# Side-chain replacements in a minibinder against a PadR family regulator

A helical tyrosine, with an aromatic ring to pack against and a hydroxyl for hydrogen bonding, marked one end of the binding site on the target, a PadR family transcriptional regulator from Microbacteriaceae. Beside it lay a largely nonpolar patch bordered by arginines.

Target sequence: MKNQLSSTSFWILSALASGRMHGYAILRDVERSTEGDVTLRVTTLYAALERLEADDLIRQDGEQVVDGRARRYFVLTDSGRLRLQESADRMQRAADHARSRIRPQAPHLAPPKAAEA

Starting binder, 75 residues: SNDELADFFLEFMFPFLEKSKDGNLEGLIEFLKEYGDKENPMIKELLEMLEKLKEEGVEDIDEAFERVQKILESQ

In silico complex, binder last:
Amino acid sequence: MKNQLSSTSFWILSALASGRMHGYAILRDVERSTEGDVTLRVTTLYAALERLEADDLIRQDGEQVVDGRARRYFVLTDSGRLRLQESADRMQRAADHARSRIRPQAPHLAPPKAAEA
Amino acid sequence: SNDELADFFLEFMFPFLEKSKDGNLEGLIEFLKEYGDKENPMIKELLEMLEKLKEEGVEDIDEAFERVQKILESQ
Repeated sequence: MKNQLSSTSFWILSALASGRMHGYAILRDVERSTEGDVTLRVTTLYAALERLEADDLIRQDGEQVVDGRARRYFVLTDSGRLRLQESADRMQRAADHARSRIRPQAPHLAPPKAAEA
Repeated sequence: SNDELADFFLEFMFPFLEKSKDGNLEGLIEFLKEYGDKENPMIKELLEMLEKLKEEGVEDIDEAFERVQKILESQ
């Protein structure tokens, strides 16, 4: 049984792979990295962070009160880094598969038709 | 830039959501009044914007956040 990251979780982990971030930084990074294709609602971001923390894929790294506000920072765990790597590898294989089926002007190099069992 | 107030707003939404996962804008406003530093001008500014949105019928906190962002971007 495969553990696939949701799209939301994939982009959150990707953001944190570049360094620790607080919640608003994650939200902005995801929107920018996806060129607006993914815009997270705050409640969606919160629920995803809670789930990722419960799964030990991220953890909080410091909470400070500055000018009357608490600021939570998040980082990837070792498990989070591994899960992100596995997800990225799976996406790469899926993209390669799709491209192998899309050949508008490609030479006829299709693999031999499989003998049916 | 406008990111400072939006960042500030989000930092209060997280503890509010921890306390009330089904909370609405009215509840968030009460949370800010109870736990926000009233001498902080950002608290005053945020409350003023949120009270106006509540008067306009906004109940959803995600909508409230988006409306605040749009207001700040238009300035």

All structures and binding effects described here came from computation rather than experiment.

The binder's first helix supplied most of the starting interface. Its Asp3, Ala6, Asp7 and Leu10 surrounded target Tyr24, while its Phe14 lay against target Gly23, Val42, Leu45, Tyr46 and Leu49. From the fourth helix, binder Asp62 engaged target Arg41, Val42 and Thr43. Each variant carried replacements in the binder and was compared with the working design, meaning the best sequence up to that point.

1. F8W with L17A was predicted to bind far worse. In the starting design, binder Phe8 rested on target Arg69 and binder Leu17 covered target Thr43 and Tyr46. The variant could not be placed reliably on the target, so its contacts were unknown. Alanine may have removed useful packing, or tryptophan may have been too bulky. Both were dropped.

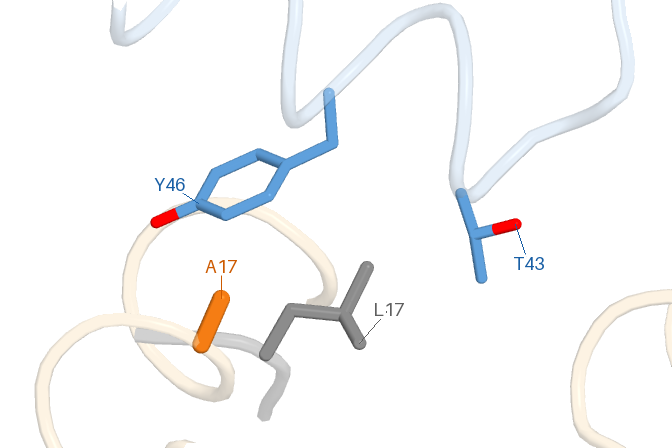
L17A beside target Thr43 and Tyr46, with the old side chain in gray, the new one in orange and target residues in blue. Dashes in these pictures mark polar contacts in a single prediction; only those that persist from model to model count as bonds in the text.

2. L10M with E48K left predicted binding essentially unchanged. Methionine met the same target residues as leucine, Gly23, Tyr24 and Val42, as suits a flexible nonpolar side chain of similar size, although binder Phe14 lost contact with target Val42. Position 48, on the binder's third helix, made no lasting target contact with either charge. The starting sequence remained the working design.

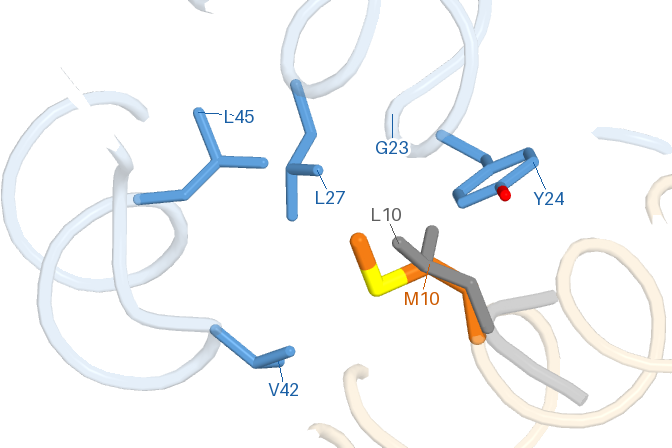
L10M among target Gly23, Tyr24, Leu27, Val42 and Leu45.

3. With L17R and E18L, predicted affinity fell sharply. These first-helix replacements put a charge where leucine had packed against target Thr43 and Tyr46, and removed the carboxylate that had paired with target Arg72. Either might have been responsible, but no dependable model of the complex emerged to show which. The variant was discarded.

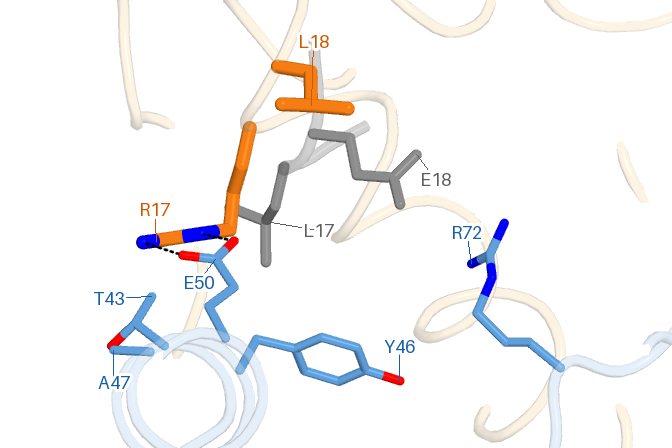
L17R and E18L with target Thr43, Tyr46, Ala47, Glu50 and Arg72.

4. D7A with E11D was predicted to bind better. Binder Asp7 had formed a hydrogen bond to target His22 and a salt bridge to target Arg71; alanine gave these up and kept only the packing against target Tyr24. One helical turn along, binder Asp11 still lay against Arg71 and added a salt bridge that the longer glutamate had lacked. Binder Phe12 also gained contact with target Arg69. The charge pair thus moved to a position that may have suited it better, though neither replacement was tested alone. This variant became the working design.

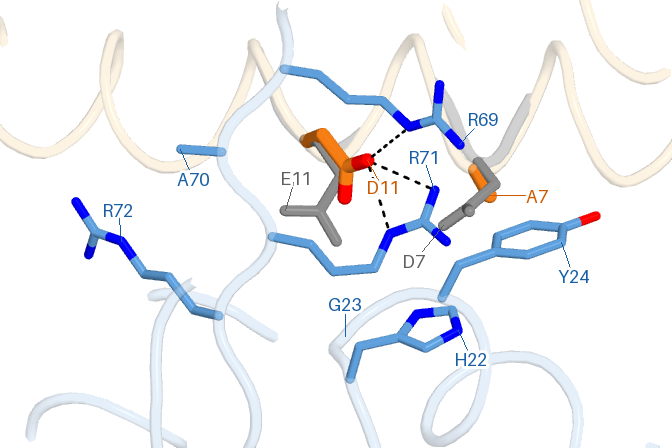
D7A and E11D near target His22, Tyr24, Arg69, Arg71 and Arg72.

5. D3E with L10I made no appreciable difference to predicted affinity. Near the start of the first helix, binder Glu3 preserved the salt bridge to target Arg28 but no longer lay against target Tyr24. Binder Ile10 retained target Tyr24 and Val42 while losing Gly23. Keeping the charge at one position and the nonpolar bulk at the other was apparently sufficient. Neither replacement was adopted.

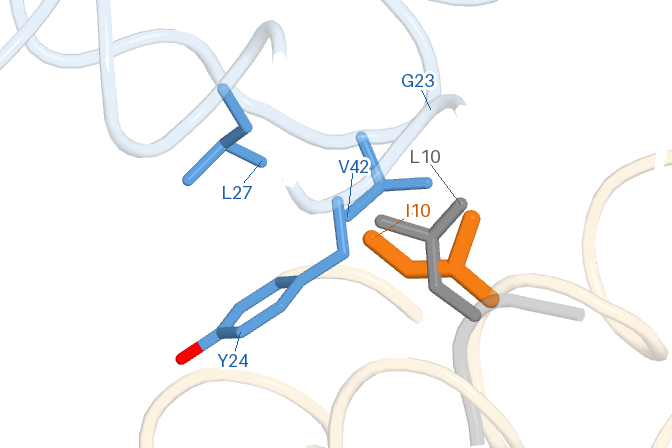
L10I beside target Gly23, Tyr24, Leu27 and Val42.

6. L10M, this time alone, was predicted to bind about as well as the working design. Methionine stayed against target Tyr24 and Val42 but not Gly23, and binder Asp3 gained a hydrogen bond to that tyrosine. As in variant 5, the exact shape of a sizeable nonpolar residue here seemed to matter little. Leucine was retained.

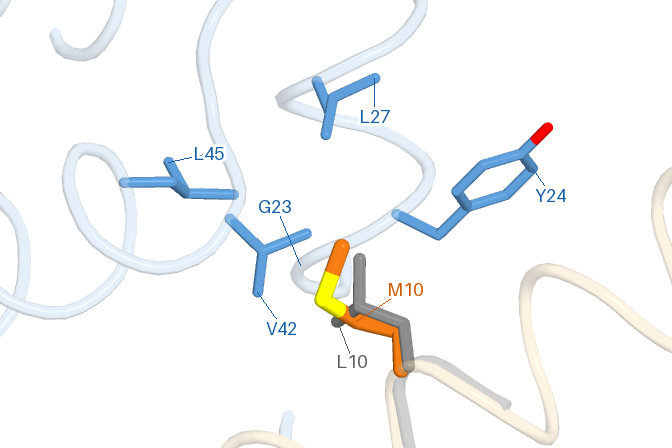
L10M with target Gly23, Tyr24, Leu27, Val42 and Leu45.

7. F12L with D62H greatly reduced predicted binding. Binder Leu12 still met target Arg69, so the more visible change was on the fourth helix. There, binder Asp62 had formed a salt bridge with target Arg41 and hydrogen bonds to the target backbone at Val42 and Thr43, as well as to the Thr43 side chain. Histidine kept only the packing against Arg41 and the bond to Val42. A small carboxylate is well suited to gathering neighbouring hydrogen-bond donors, making the loss of this network the likelier cause, although F12L could have contributed. The pair was rejected.

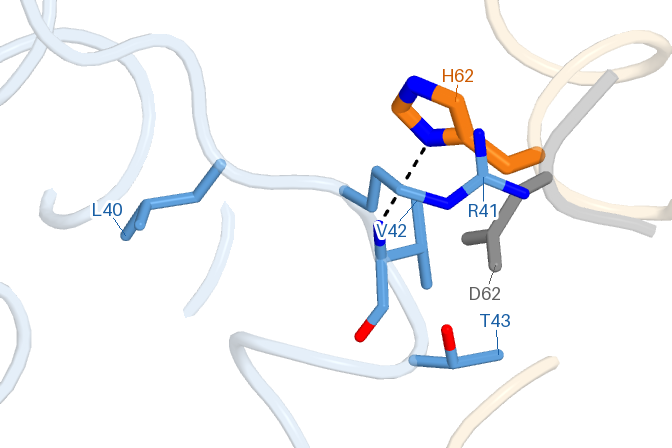
D62H next to target Leu40, Arg41, Val42 and Thr43.

8. L10A caused a large fall in predicted affinity. Leucine had spanned target Gly23, Tyr24 and Val42, whereas alanine ended up against target Arg71 as the binder shifted. Binder Asp3 and Ala7 lost their packing with Tyr24, binder Leu5 and Phe9 moved onto that ring, and binder Asp11 no longer packed against Arg71. A methyl group was probably too small to fill the space and hold the helix in register, as leucine, isoleucine and methionine had done. The working design kept Leu10.

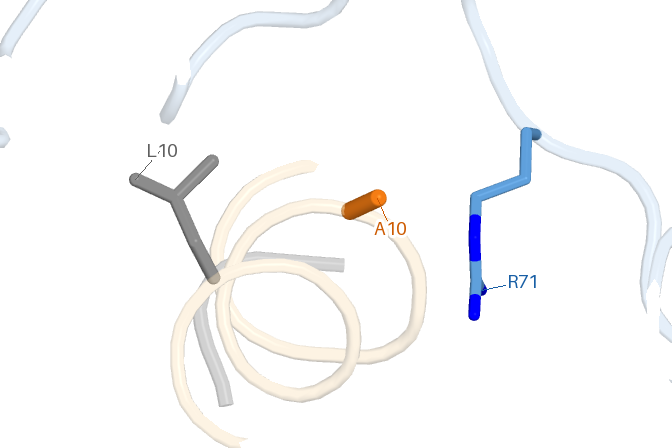
L10A and target Arg71, with the old binder superimposed on the new pose.

9. E4D with E18W was predicted to bind much worse. Binder position 4 only grazed target Arg71 with either acid. At position 18, the salt bridge to target Arg72 gave way to glancing contacts between tryptophan and target Tyr46 and Glu50, and binder Leu10 lost target Gly23. The large ring seemed to find little to bury itself against at this polar edge, though its effect could not be separated from that of E4D. Neither was carried forward.

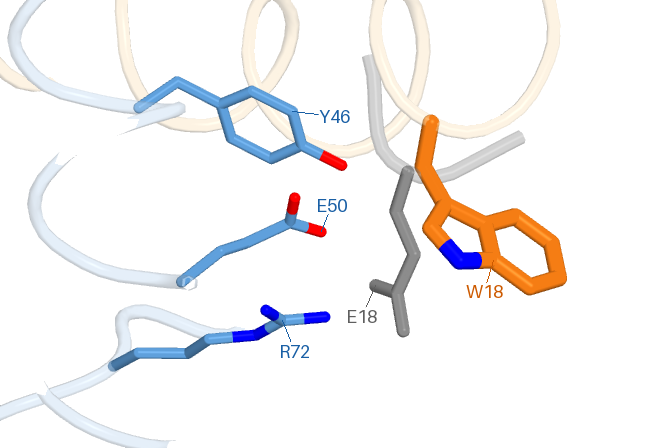
E18W near target Tyr46, Glu50 and Arg72.

10. After F12E and E18S, predicted binding was severely reduced. Binder Phe12 had rested against target Arg69, and binder Glu18 had paired with target Arg72. The variant had no reliable bound arrangement, so new contacts could not explain the result. Adding an acid near an arginine evidently did not compensate for what the replacements removed, and the working design stood.

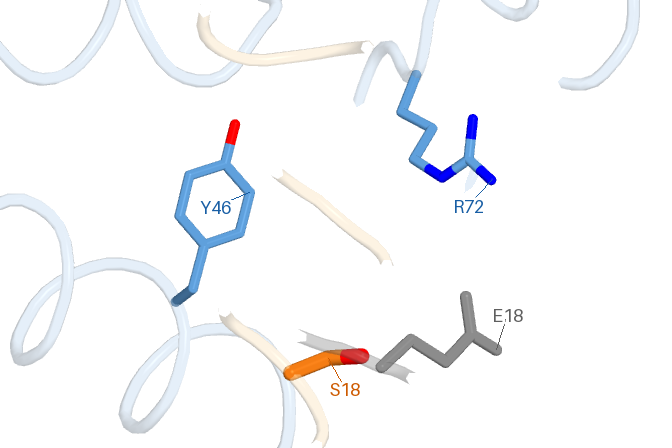
E18S with target Tyr46 and Arg72.

11. E18R with M42S lowered predicted affinity. Binder Arg18 packed against target Tyr46, hydrogen-bonded to it through the binder backbone and reached a salt bridge with target Glu53. However, it also brought positive charge close to target Arg72, while binder Leu10 and Leu17 lost target Gly23 and Thr43, respectively. Repulsion and lost packing may have outweighed the gains. Binder position 42 had no persistent target contact, but serine there could have disturbed the third helix. The variant was set aside.

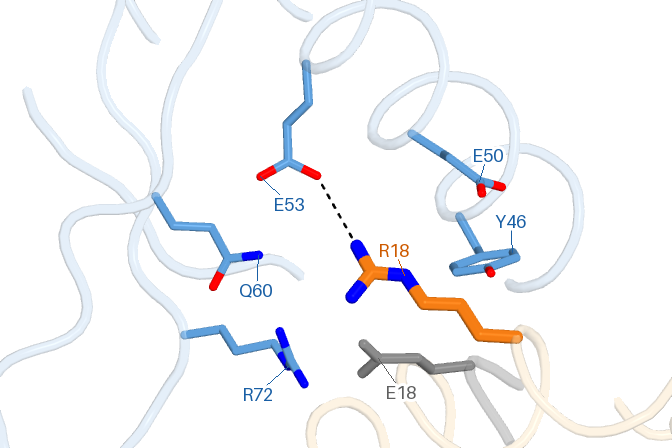
E18R among target Tyr46, Glu50, Glu53, Gln60 and Arg72.

12. A7S with D11H was predicted to bind far worse. Binder Ser7 stayed against target Tyr24 and added a hydrogen bond to target Arg71. Binder His11 gave up the aspartate's packing and salt bridge with Arg71, instead contacting target Ala70 and bonding to its backbone. With no acid left at either position, these hydrogen bonds were plausibly a poor substitute for charge pairing along an arginine-rich strand. Binder Ala7 and Asp11 stayed.

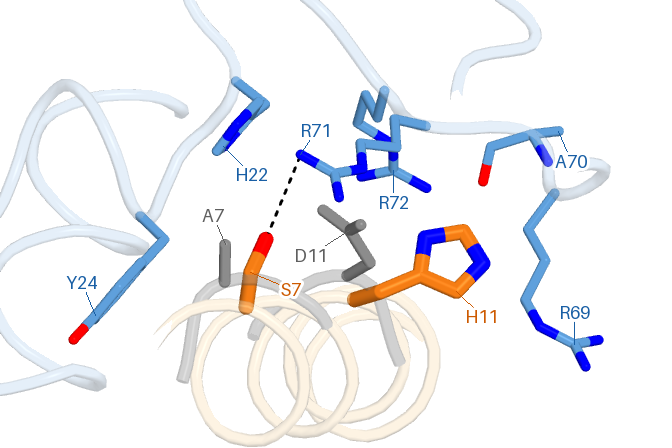
D11H and A7S beside target Tyr24, Arg69, Ala70, Arg71 and Arg72.

13. With A6L and F14L, predicted binding was about the same. Binder Leu6 lay against target Tyr24, as alanine had, and binder Asp3 gained a hydrogen bond to that residue. Binder Leu14 kept only target Tyr46, losing the phenylalanine's reach to target Gly23, Val42, Leu45 and Leu49. Both replacements might have been neutral, or a gain at one might have masked a loss at the other. The working design did not change.

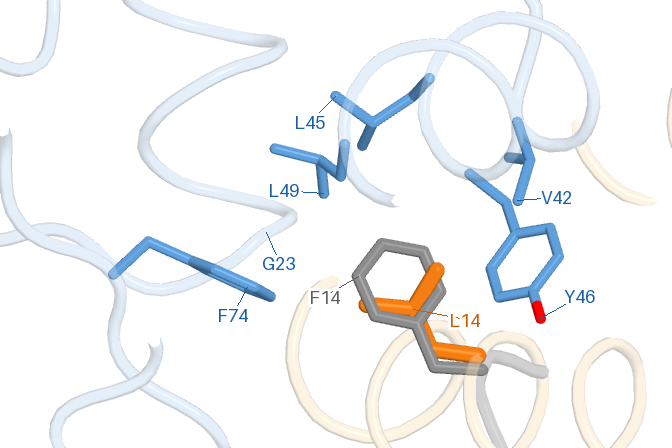
F14L with target Gly23, Val42, Leu45, Tyr46, Leu49 and Phe74.

14. F14M with L17I left predicted affinity roughly level. Binder Met14 likewise retained only target Tyr46 from the patch that the ring had covered. Binder Ile17 preserved leucine's contacts with target Thr43 and Tyr46 and added Val42, perhaps making up for some of the lost packing. This stretch of the first helix tolerated a different set of nonpolar side chains, but the pair was not adopted.

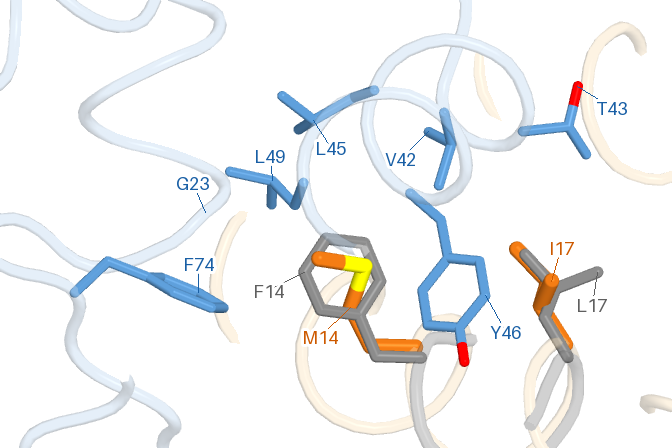
F14M and L17I near target Val42, Thr43, Leu45, Tyr46 and Leu49.

15. A6L on its own raised predicted affinity. The residue's partner was still target Tyr24, and the larger side chain presumably covered more of the ring. Binder Asp3 again gained a hydrogen bond to that tyrosine, while binder Asn40 lost one to the backbone of target Asp67. Because variant 13 differed from this one only by F14L, the comparison suggested that losing binder Phe14 had cancelled the benefit there. A6L joined D7A and E11D in the working design.

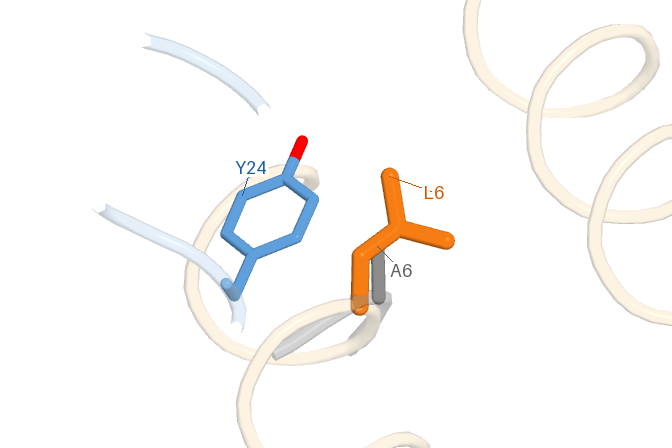
A6L beside target Tyr24.

16. E39K left predicted binding effectively unchanged. This position lay in a binder loop, and neither glutamate nor lysine made a sustained contact with the target. The charge reversal probably had no close partner to attract or repel, and it was not kept.

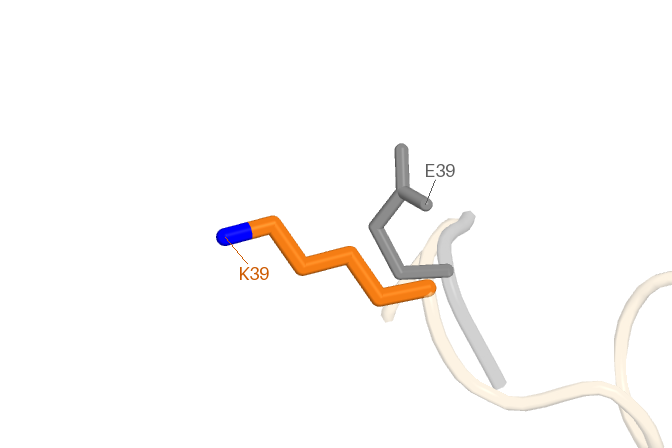
E39K, with no target residue near enough to be drawn.

17. A7V with L17Y brought a steep drop in predicted affinity. Binder Val7 touched target His22 and Arg71 in addition to Tyr24, and binder Tyr17 retained target Thr43 and Tyr46. Nearby, binder Glu18 gained packing against Tyr46, but binder Ile61 came away from Thr43. The contacts alone did not explain so large a loss; crowding by either enlarged side chain, or valine's poor fit to a helix, may have played a part. Both replacements were dropped.

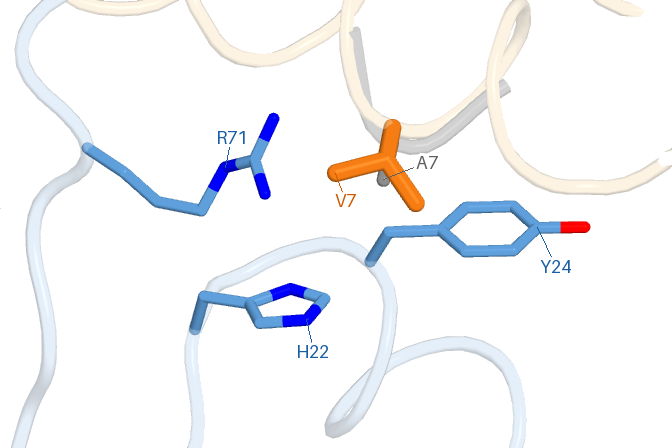
A7V among target His22, Tyr24 and Arg71.

18. P15S with S74A improved predicted binding. Binder Pro15, within the first helix, had only brushed target Arg72, whereas serine formed hydrogen bonds to target Arg69 and Arg72. Binder Asp11 exchanged its salt bridge with target Arg71 for one with Arg72 and gained backbone-mediated hydrogen bonds to it, while binder Asp3 lost its hydrogen bond to target Tyr24. Serine supplied a small polar group, and removing proline may also have relaxed the helix. Binder position 74, on the fourth helix, had no steady contact before or after, so P15S was the more probable source of the gain, though it was not isolated. Both entered the working design.

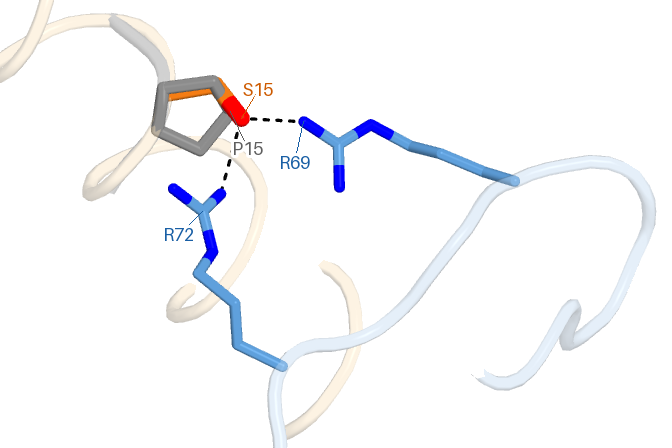
P15S with target Arg69 and Arg72.

19. E18K with I61V was predicted to bind about equally well. Binder Lys18 lost the salt bridge to target Arg72 and only skimmed target Tyr46 and Gln64. On the fourth helix, the shorter binder Val61 scarcely reached target Thr43, while binder Leu10 gained contact with target Leu27. The Glu18 salt bridge therefore appeared dispensable in this background, perhaps because binder Asp11 and Ser15 now engaged Arg72. Its loss could not safely be taken as the whole explanation for earlier results at position 18. The working design was left as it was.

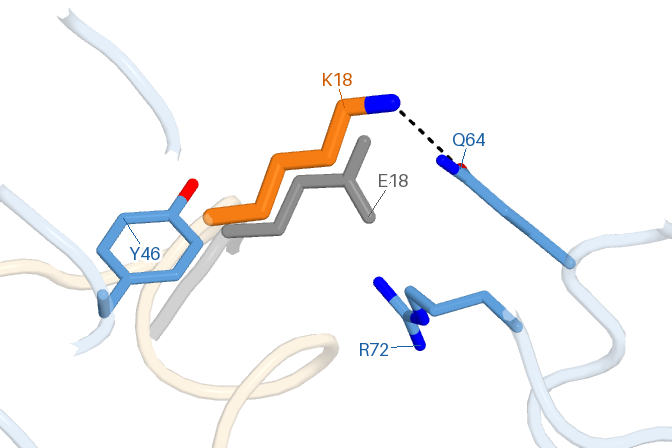
E18K near target Tyr46, Gln64 and Arg72.

The best design overall was variant 18, which carried A6L, D7A, E11D, P15S and S74A and was predicted to bind far better than the starting sequence.

Final sequence: SNDELLAFFLDFMFSFLEKSKDGNLEGLIEFLKEYGDKENPMIKELLEMLEKLKEEGVEDIDEAFERVQKILEAQ

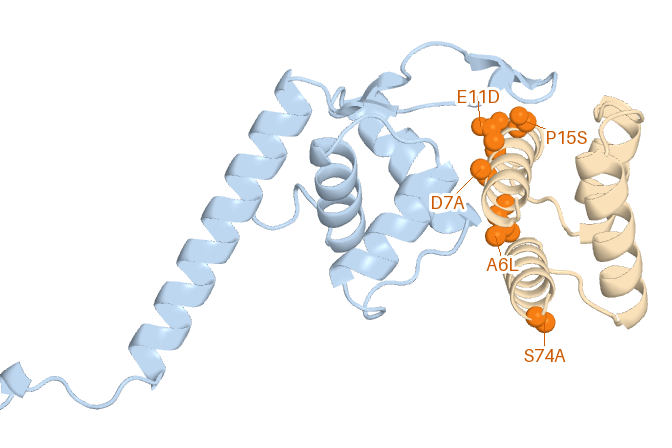
The whole final complex, with the target in pale blue, the binder in pale orange and side chains that differ from the start as orange spheres.

The predictions favored a binder with a nonpolar helical face running from target Tyr24 across Val42 to Tyr46. On that face, leucine was preferred to alanine at position 6. Position 10 needed a substantial nonpolar side chain, with leucine, isoleucine and methionine all accepted. Phenylalanine at position 14 gave the broadest coverage of the target's hydrophobic patch, although leucine and methionine were tolerated alongside other replacements, and position 17 suited leucine or isoleucine.

Around that face, the favored design placed short polar side chains against the target's arginines and backbone. Binder Asp11 and Ser15 engaged target Arg69 and Arg72, with a small alanine at binder position 7 and binder Phe8 and Phe12 resting on Arg69. Binder Asp3, Glu4 and Asp60 paired with target Arg28, Arg71 and Arg41, respectively, and binder Asp62 hydrogen-bonded to target Val42 and Thr43.

The clearest thing to avoid in the predictions was shrinking binder position 10 to alanine. Paired replacements argued, less directly, against histidine in place of binder Asp11 or Asp62, against alanine, arginine or tyrosine at position 17, and against most changes to Glu18, at least before binder Asp11 and Ser15 had engaged target Arg72.